# Reshaping an antibody against Imm1

The target is Imm1, an immunity protein from Pseudomonadota. The site is a helix and the loop leading into it, with a second helix alongside.

Target sequence: MPHVIQMTLDDRLLDISAPGPWARALDLMQSTSRFELWVSVPDGPSMCMLRNGESAWLMYLREPGDSGFRSVGDTHRPGVEVFTLGNGQVDEYPRAWCIDLAQCLQALVDFRDRNGARPESITWCES

Starting antibody Fv: VH: EVQLLESGGGLVQPGGSLRLSCAASGFTVKNYAMSWVRQAPGKGLEWVSTIYWVLDEVYDAESVKGRFTISRDNSKNTLYLQMNSLRAEDTAVYYCAKSVIIVRGNSVPYILYPWGQGTLVTVSS VL: QSALTQPRSVSGSPGQSVTISCTGTRSDGGRIDFESWYQQHPGKAPKVIIYDDSKRPSGVPDRFSGSKSGNTASLTISGLQAEDEADYYCSAFEDVDELFGGGTKVTVL

A model of the two together, with the target as the first chain:
């Protein structure tokens, strides 16, 4: 049986246990311009999407405590983007890590469909 | 200023086809889940079909599955319902509605707001 | 298939209160995810009057209130007025299905 994938948007745990709730959770995510989103397998892999407007990036952890992998965007982009985490903390991350929202969406779908496997559609760099 | 205007209803024979249109203004149809809901004369509301935004997935009520197809044309900002193999029990006022996302605990309930004025489909010999 | 059960009609005199129940369970036995209450006057489109169990959209009078307990959502109209005479529908969501109750006609005597 596949693992139960959990999804949180900021500090809110969302139901994604069936096709309807999953479609609605993705609609909510797309309609929300700033967030910290996690999809996870309990005691297993997890993936974080940080979003600020059109800027977003992904972090993938193989297990709790992992140093993980981060997305690779255009490595020649200078500067940072500002992201607000679920607890209100404001962090800065390189623009070079940011990728398209469409890529982030596909990665979320792939993570869920493949029971937490690292999405192959993303270029990753080990942290 | 957000409005939905249905059209295309009329009298049709059993086994016939009809396409309903729902023209939207004040918002972009492709950025929301959109639904059709019908009401037979003197009866209650019955959900017909929904198209979701991000996954672009369609779900139909069992009573219309395989016969009705919801779709949208984003260039015309219009939602459609293609109705085939019509039956007498499909006679109803058909409403389109936009979904407003609400977050509540672990769920994402929708409000249907606004609704169009409705268009009457009569399936009769 | 899940169903939402409402009384067919309720009635009250002006100034009284009426309560409409809406009862349902998921097909798997779990709690149904109630969404909204809709008011429909004759010949008009439905209009949302209660969402998120108890919240009122702008423009809906505070004599309309909603609550939920277990598998039952309730709509209460206090201070009943002639314009409250209409049909009222509860709604819920299960898996991919939007569900409506059968509707309750409110009559103001």
């Amino acid at each position: 049986m596949p693992h139960v994938i959990q999804m949180t948007l900021d500090d809110r745990l969302l139901d994604i246990s069936a096709p309807g709730p999953w479609a609605r959770a993705l609609d909510l995510m797309q309609s929300t311009s700033r967030f910290e989103l996690w999809v996870s397998v309990p005691d297993g892999p997890s993936m974080c999407m940080l979003r600020n407007g059109e800027s977003a990036w992904l972090m993938y952890l193989r297990e709790p405590g992992d140093s993980g992998f981060r997305s690779v965007g255009d490595t020649h982009r200078p500067g940072v983007e500002v992201f607000t985490l679920g607890n209100g903390q404001v962090d800065e991350y390189p623009r070079a890590w940011c990728i398209d929202l469409a890529q982030c969406l596909q990665a979320l779908v792939d993570f869920r469909d493949r029971n937490g496997a690292r999405p192959e559609s993303i270029t990753w760099c080990e942290s | 200023e957000v409005q939905l205007l249905e059209s295309g209803g009329g009298l049709v024979q059993p086994g016939g086809s009809l396409r309903l249109s729902c023209a939207a203004s004040g918002f972009t149809v492709k950025n929301y889940a959109m639904s059709w809901v019908r009401q037979a004369p003197g009866k209650g509301l019955e959900w017909v079909s929904t198209i979701y935004w991000v996954l672009d997935e369609v779900y139909d009520a069992e009573s219309v599955k395989g016969r009705f197809t919801i779709s949208r044309d984003n260039s015309k900002n219009t939602l459609y319902l293609q109705m085939n193999s019509l039956r007498a029990e499909d006679t109803a006022v058909y409403y389109c509605a936009k979904s407003v996302i609400i977050v509540r605990g672990n769920s994402v309930p929708y409000i249907l707001y606004p609704w169009g004025q409705g268009t009457l489909v009569t399936v009769s010999s | 298939q899940s169903a939402l059960t409402q009384p067919r009609s309720v009635s009250g005199s002006p100034g009284q209160s009426v309560t409409i129940s809406c009862t349902g369970t998921r097909s798997d036995g779990g709690r149904i995810d109630f969404e909204s209450w809709y008011q429909q006057h004759p010949g008009k489109a439905p209009k949302v009057i209660i969402y998120d169990d108890s919240k009122r959209p702008s423009g809906v009078p505070d004599r309309f209130s909603g609550s939920k307990s277990g598998n039952t959502a309730s709509l209460t109209i206090s201070g009943l007025q002639a314009e409250d005479e209409a049909d009222y529908y509860c709604s819920a969501f299960e898996d991919v299905d939007e569900l409506f109750g059968g509707g309750t006609k409110v009559t103001v005597l």

All structures and outcomes here come from prediction, not measurement, and real binding could differ. Numbering runs sequentially along each chain. Antibody residues are marked heavy or light, and unmarked residues belong to Imm1.

Initially, heavy CDR2 lies along the helix around Asp27, heavy CDR3 reaches the loop at Arg12, and both chains surround Arg24. Each step mutates the baseline, the best design so far.

## Step 1: light phenylalanine 93 to arginine, aspartate 95 to asparagine, glutamate 98 to tryptophan

What does a more positive light CDR3 do? It is predicted to be strongly deleterious, and the baseline stays. The original residues cover Gly20 and Pro21, hydrogen-bond to the Gly20 backbone and form a salt bridge with Arg24. The variant cannot be placed reliably. Repulsion from Arg24 is plausible, but no single mutation can be blamed.

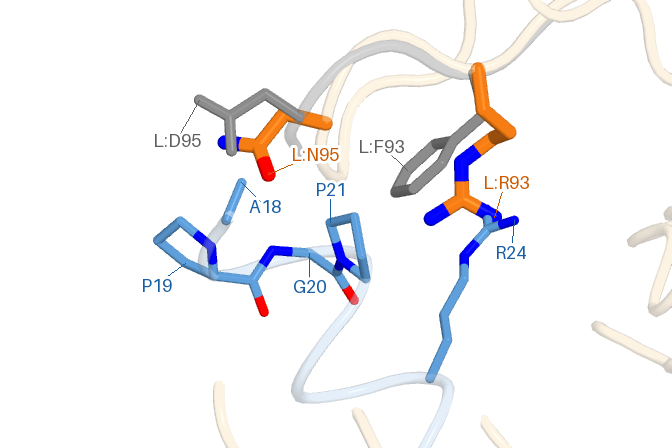
Light phenylalanine 93 to arginine and aspartate 95 to asparagine, overlaid on the earlier pose near Gly20 and Arg24, with old side chains gray, new ones orange and target residues blue. These views use one predicted model apiece and draw its polar contacts as dashes; the discussion ignores those that don't recur across predictions.

## Step 2: heavy leucine 55 to glycine

Does removing this side chain matter? The mutation is predicted to be neutral and is not kept. Packing against Ala23 and Leu26 disappears, but heavy Val54 picks up Ala23 as neighboring contacts shift, which may compensate.

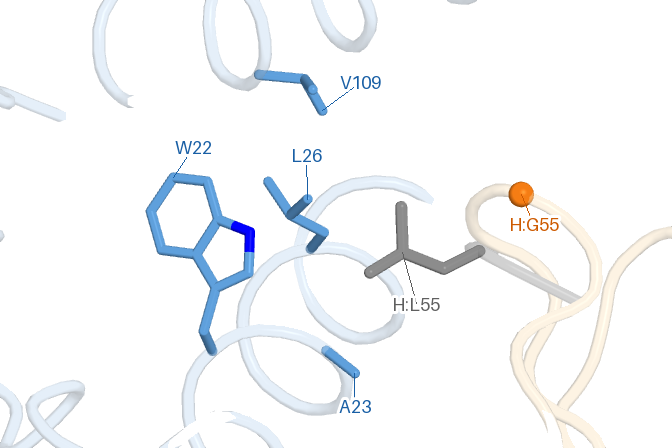
Heavy leucine 55 to glycine, beside Ala23 and Leu26.

## Step 3: light phenylalanine 93 to valine

How does a smaller hydrophobic residue fare? Valine is predicted to boost binding and enters the baseline. The ring rests against Gly20, Pro21 and Arg24, whereas valine only grazes Arg24. Light Val96 now meets Pro19, suggesting that less bulk lets the loop settle against the start of the helix.

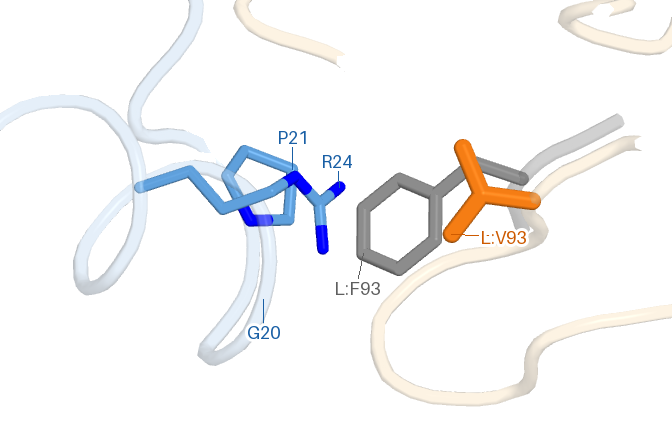
Light phenylalanine 93 to valine, near Gly20, Pro21 and Arg24.

## Step 4: heavy valine 54 to asparagine

What happens with a polar amide here? The design ranks far lower and is dropped. Valine nestles among Leu26, Asp27, Gln30 and Leu105. Asparagine keeps only the Leu26 contact and the backbone hydrogen bond to Asp27, while heavy Leu55 loses Ala23 and Leu26. This leucine-lined patch probably offers an amide little in exchange for shedding water.

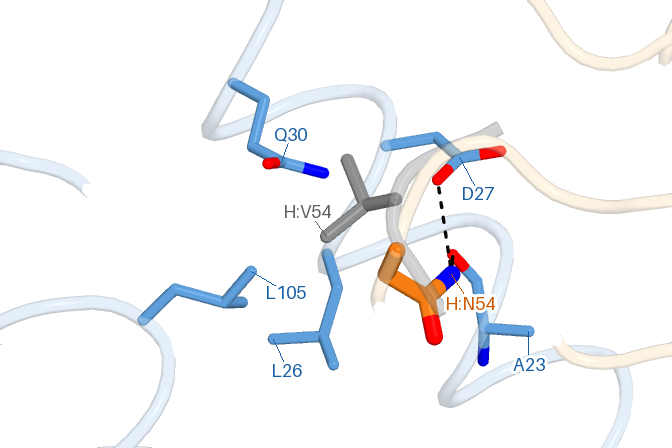
Heavy valine 54 to asparagine, among Leu26, Asp27, Gln30 and Leu105.

## Step 5: heavy tyrosine 52 to tryptophan

Does a larger ring suit this position? It is computed to be unfavorable, so tyrosine stays. Both rings lie against Ala23 and Arg24, but only tyrosine hydrogen-bonds to Arg24. Losing that bond is a likely cost.

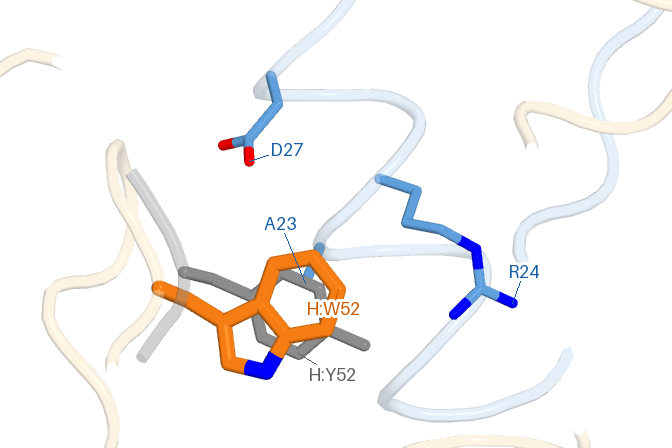
Heavy tyrosine 52 to tryptophan, beside Ala23 and Arg24.

## Step 6: heavy leucine 55 to tyrosine

What about an aromatic in place of leucine? It ranks about level, leaving the baseline unchanged. Tyrosine trades Ala23 and Leu26 for contact with Val109 and a hydrogen bond to Gln106. With glycine also tolerated, this position seems undemanding.

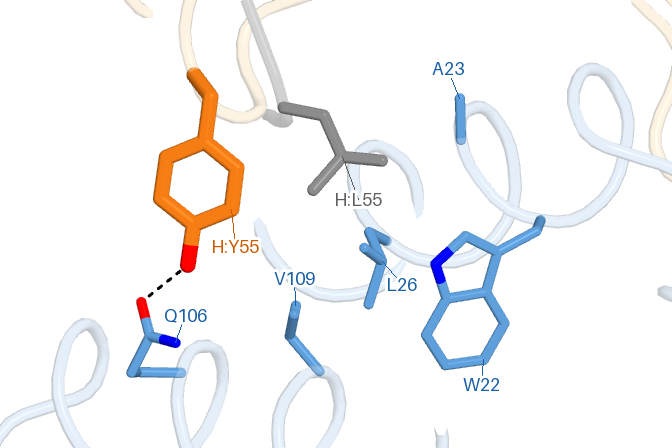
Heavy leucine 55 to tyrosine, with Ala23, Leu26, Gln106 and Val109.

## Step 7: heavy asparagine 31 to aspartate, tyrosine 32 to histidine, arginine 104 to serine

What comes of changing heavy CDR1 and CDR3 together? The combination is predicted to be beneficial, and all three mutations carry forward. None of these positions holds the target steadily before or after, though the aspartate brushes Gln30.

Elsewhere, heavy Tyr52 gains Asp27, heavy Ile101 gains Arg24 and heavy Val108 gains Leu14, while some packing on Leu28, Gln30 and Ser31 is lost. These shifts do not reveal which mutation matters.

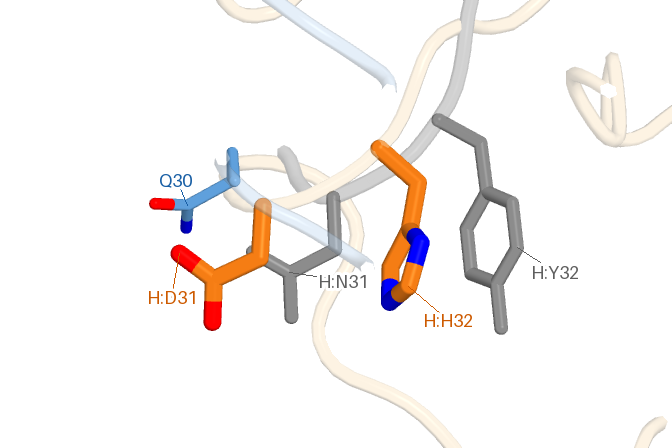
Heavy asparagine 31 to aspartate and tyrosine 32 to histidine, near Gln30.

## Step 8: light valine 93 to leucine

How does an extra carbon play out? Leucine is inferior by the score, and valine remains. Both touch Arg24, but with leucine, light Asp95 loses its hydrogen bonds to Gly20 and Arg24, and heavy Val108 leaves Leu14. Salt bridges gained from light Glu35 and light Glu98 to Arg24 apparently cannot compensate. As with phenylalanine, bulk may displace the loop.

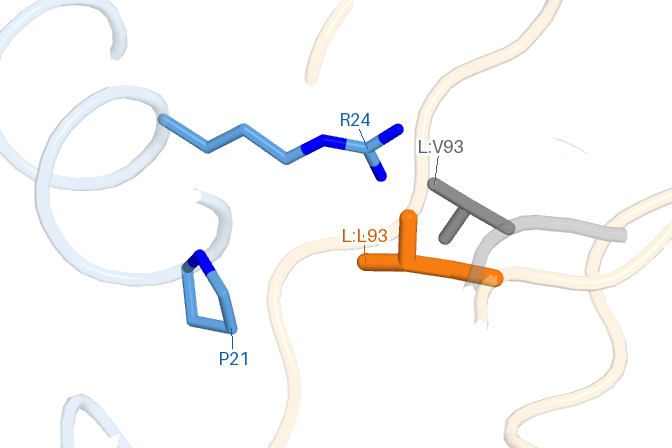
Light valine 93 to leucine, beside Pro21 and Arg24.

## Step 9: heavy tyrosine 52 to phenylalanine, heavy isoleucine 101 to leucine, light aspartate 95 to asparagine

What do three conservative swaps add up to? They are predicted to diminish binding and are discarded. Phenylalanine preserves the ring packing but lacks the hydroxyl to bond with Arg24. Asparagine loses the bond to the Gly20 backbone, while leucine keeps Arg24 and Leu28 and adds Asp27. The missing hydrogen bonds may explain the result, though the effects cannot be separated.

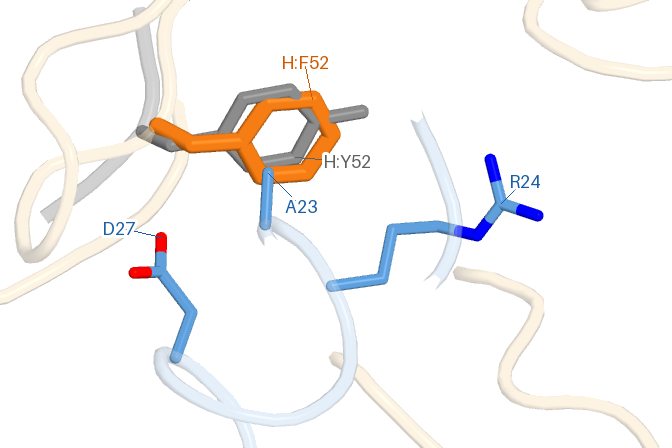
Heavy tyrosine 52 to phenylalanine, with Ala23, Arg24 and Asp27.

## Step 10: heavy aspartate 31 to serine

Does this negative charge matter? Removing it is predicted to be neutral, and the baseline keeps aspartate. Only a glancing contact with Gln30 goes, so the gain in step 7 probably does not depend on this carboxylate.

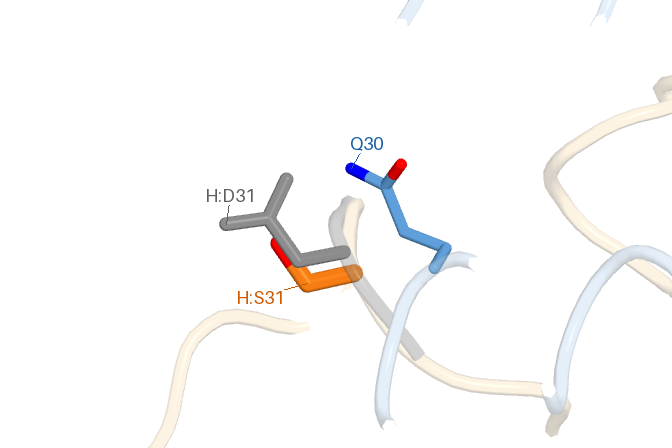
Heavy aspartate 31 to serine, near Gln30.

## Step 11: light aspartate 95 to histidine

How does a ring compare with the acid? Histidine ranks lower and is set aside. It leans on Ala18 but gives up the hydrogen bonds to Gly20 and Arg24, and new contacts from heavy Leu55 and heavy Tyr59 do not rescue it. Aspartate may fit because the first turn of a helix exposes backbone NH groups that welcome a short, negative acceptor.

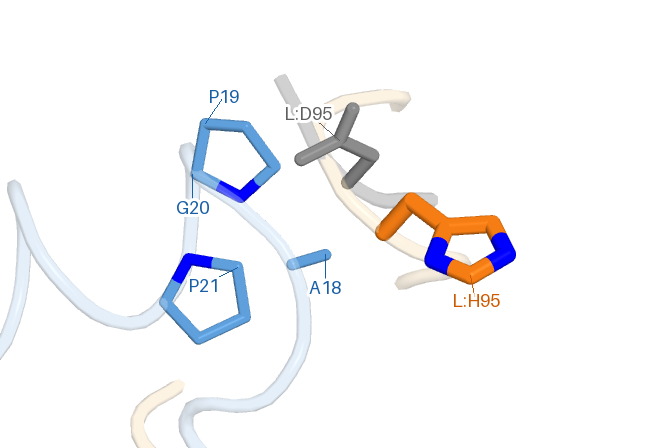
Light aspartate 95 to histidine, near Ala18, Pro19 and Gly20.

## Step 12: heavy valine 103 to tyrosine

What does more bulk in heavy CDR3 bring? It is computed to be highly unfavorable, so valine stays. Tyrosine retains Arg12 and adds Leu28, so the contacts do not explain the drop. Crowding between the target's loop and helix is one possibility.

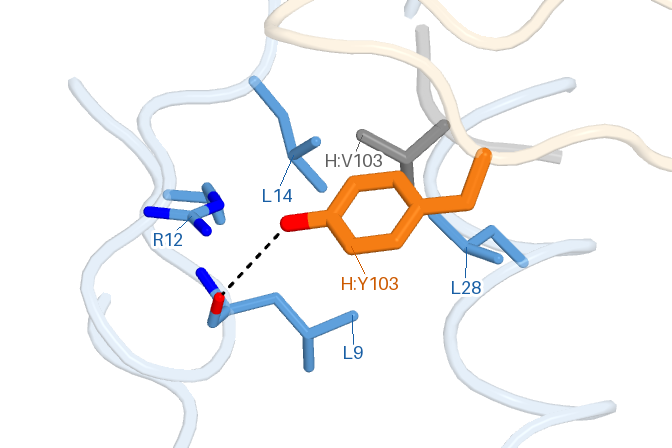
Heavy valine 103 to tyrosine, among Leu9, Arg12, Leu14 and Leu28.

## Step 13: heavy tyrosine 59 to arginine

How is a positive charge received here? It is predicted to diminish binding sharply and is not retained. Tyrosine skims Pro19, and arginine skims both Pro19 and Gly20. Despite added packing elsewhere, the hydrogen bonds from light Asp95 to Gly20 and heavy Gly105 to Arg12 vanish. Positive charge may sit poorly at the helix's partially positive starting end.

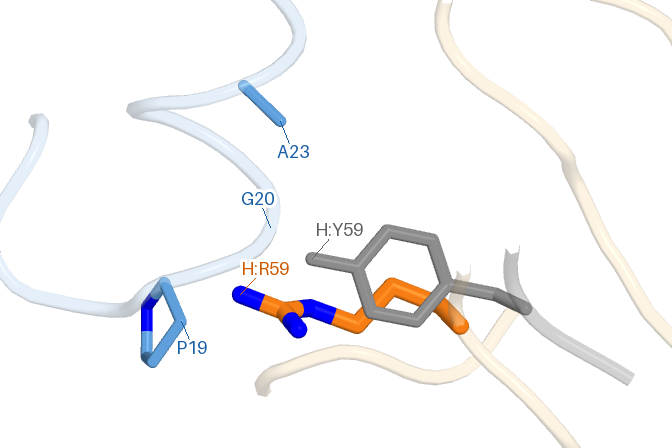
Heavy tyrosine 59 to arginine, near Pro19, Gly20 and Ala23.

## Step 14: heavy tryptophan 53 to alanine

What follows from trimming a large side chain to a methyl? Alanine is superior by the score and joins the baseline. It gives up packing on Asp27, Gln30 and Leu105 but preserves the backbone hydrogen bond to Asp27. Gln30 now bonds to the heavy Asp31 backbone and touches heavy Val54, suggesting that the ring obstructs its neighbors.

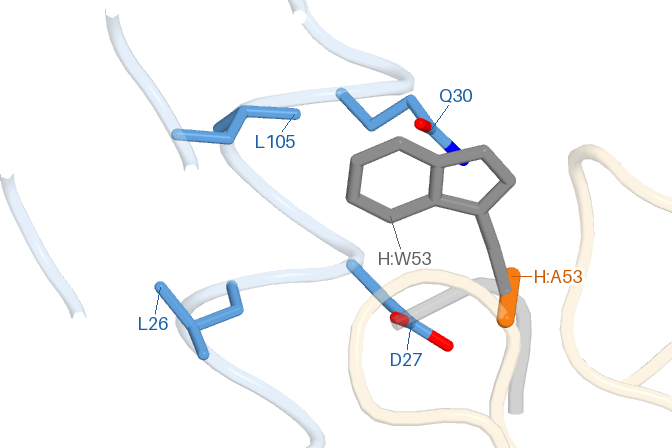
Heavy tryptophan 53 to alanine, beside Asp27, Gln30 and Leu105.

## Step 15: light arginine 31 to histidine

Does a shorter, mostly uncharged residue change anything? The design ranks about the same, and arginine stays. The salt bridge to Asp15 disappears with no lasting contact to replace it, so that pairing seems to contribute little.

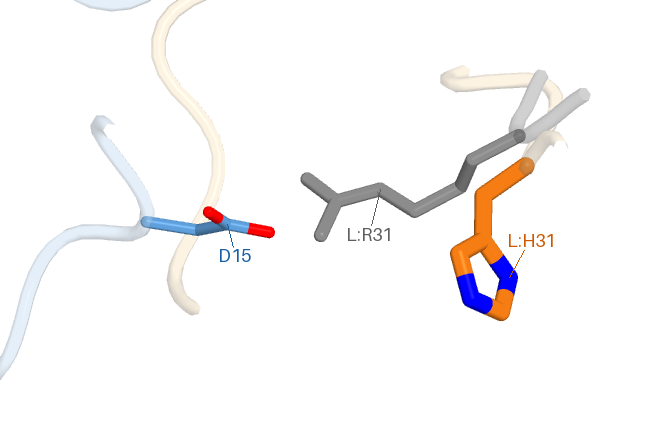
Light arginine 31 to histidine, near Asp15.

## What Imm1 wants from a binder

The best design, from step 14, ranks far higher than the start. It carries light Val93 and heavy Asp31, His32, Ala53 and Ser104.

Final sequence: VH: EVQLLESGGGLVQPGGSLRLSCAASGFTVKDHAMSWVRQAPGKGLEWVSTIYAVLDEVYDAESVKGRFTISRDNSKNTLYLQMNSLRAEDTAVYYCAKSVIIVSGNSVPYILYPWGQGTLVTVSS VL: QSALTQPRSVSGSPGQSVTISCTGTRSDGGRIDFESWYQQHPGKAPKVIIYDDSKRPSGVPDRFSGSKSGNTASLTISGLQAEDEADYYCSAVEDVDELFGGGTKVTVL

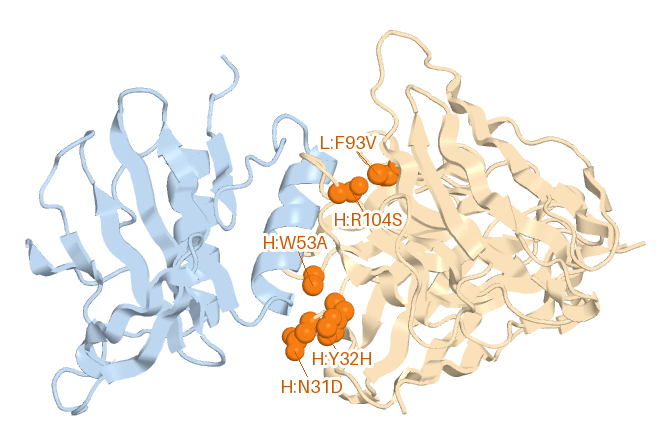
The final complex, with Imm1 pale blue, the antibody pale orange and side chains that differ from the start as orange spheres.

The modelled interface centers on Arg24, enclosed by light Val93 and heavy Tyr52, Ile101, Val108 and Tyr110. Backbone hydrogen bonds anchor either side: heavy Ala53 and Val54 hold the target's Asp27, while heavy Gly105 and Asn106 hold its loop from Arg12 to Asp15.

The predictions favor compact hydrophobic residues, with valine at heavy 54, heavy 103 and light 93, and alanine at heavy 53. They also favor specific hydrogen-bond partners: tyrosine at heavy 52 for Arg24, and aspartate at light 95 for the Gly20 backbone. Heavy 31, heavy 55 and light 31 appear tolerant.

They disfavor an amide at heavy 54, arginine at heavy 59, and extra bulk at heavy 52, heavy 103 or light 93. On this surface, preserving well-placed hydrogen bonds is predicted to matter more than adding contacts with larger side chains.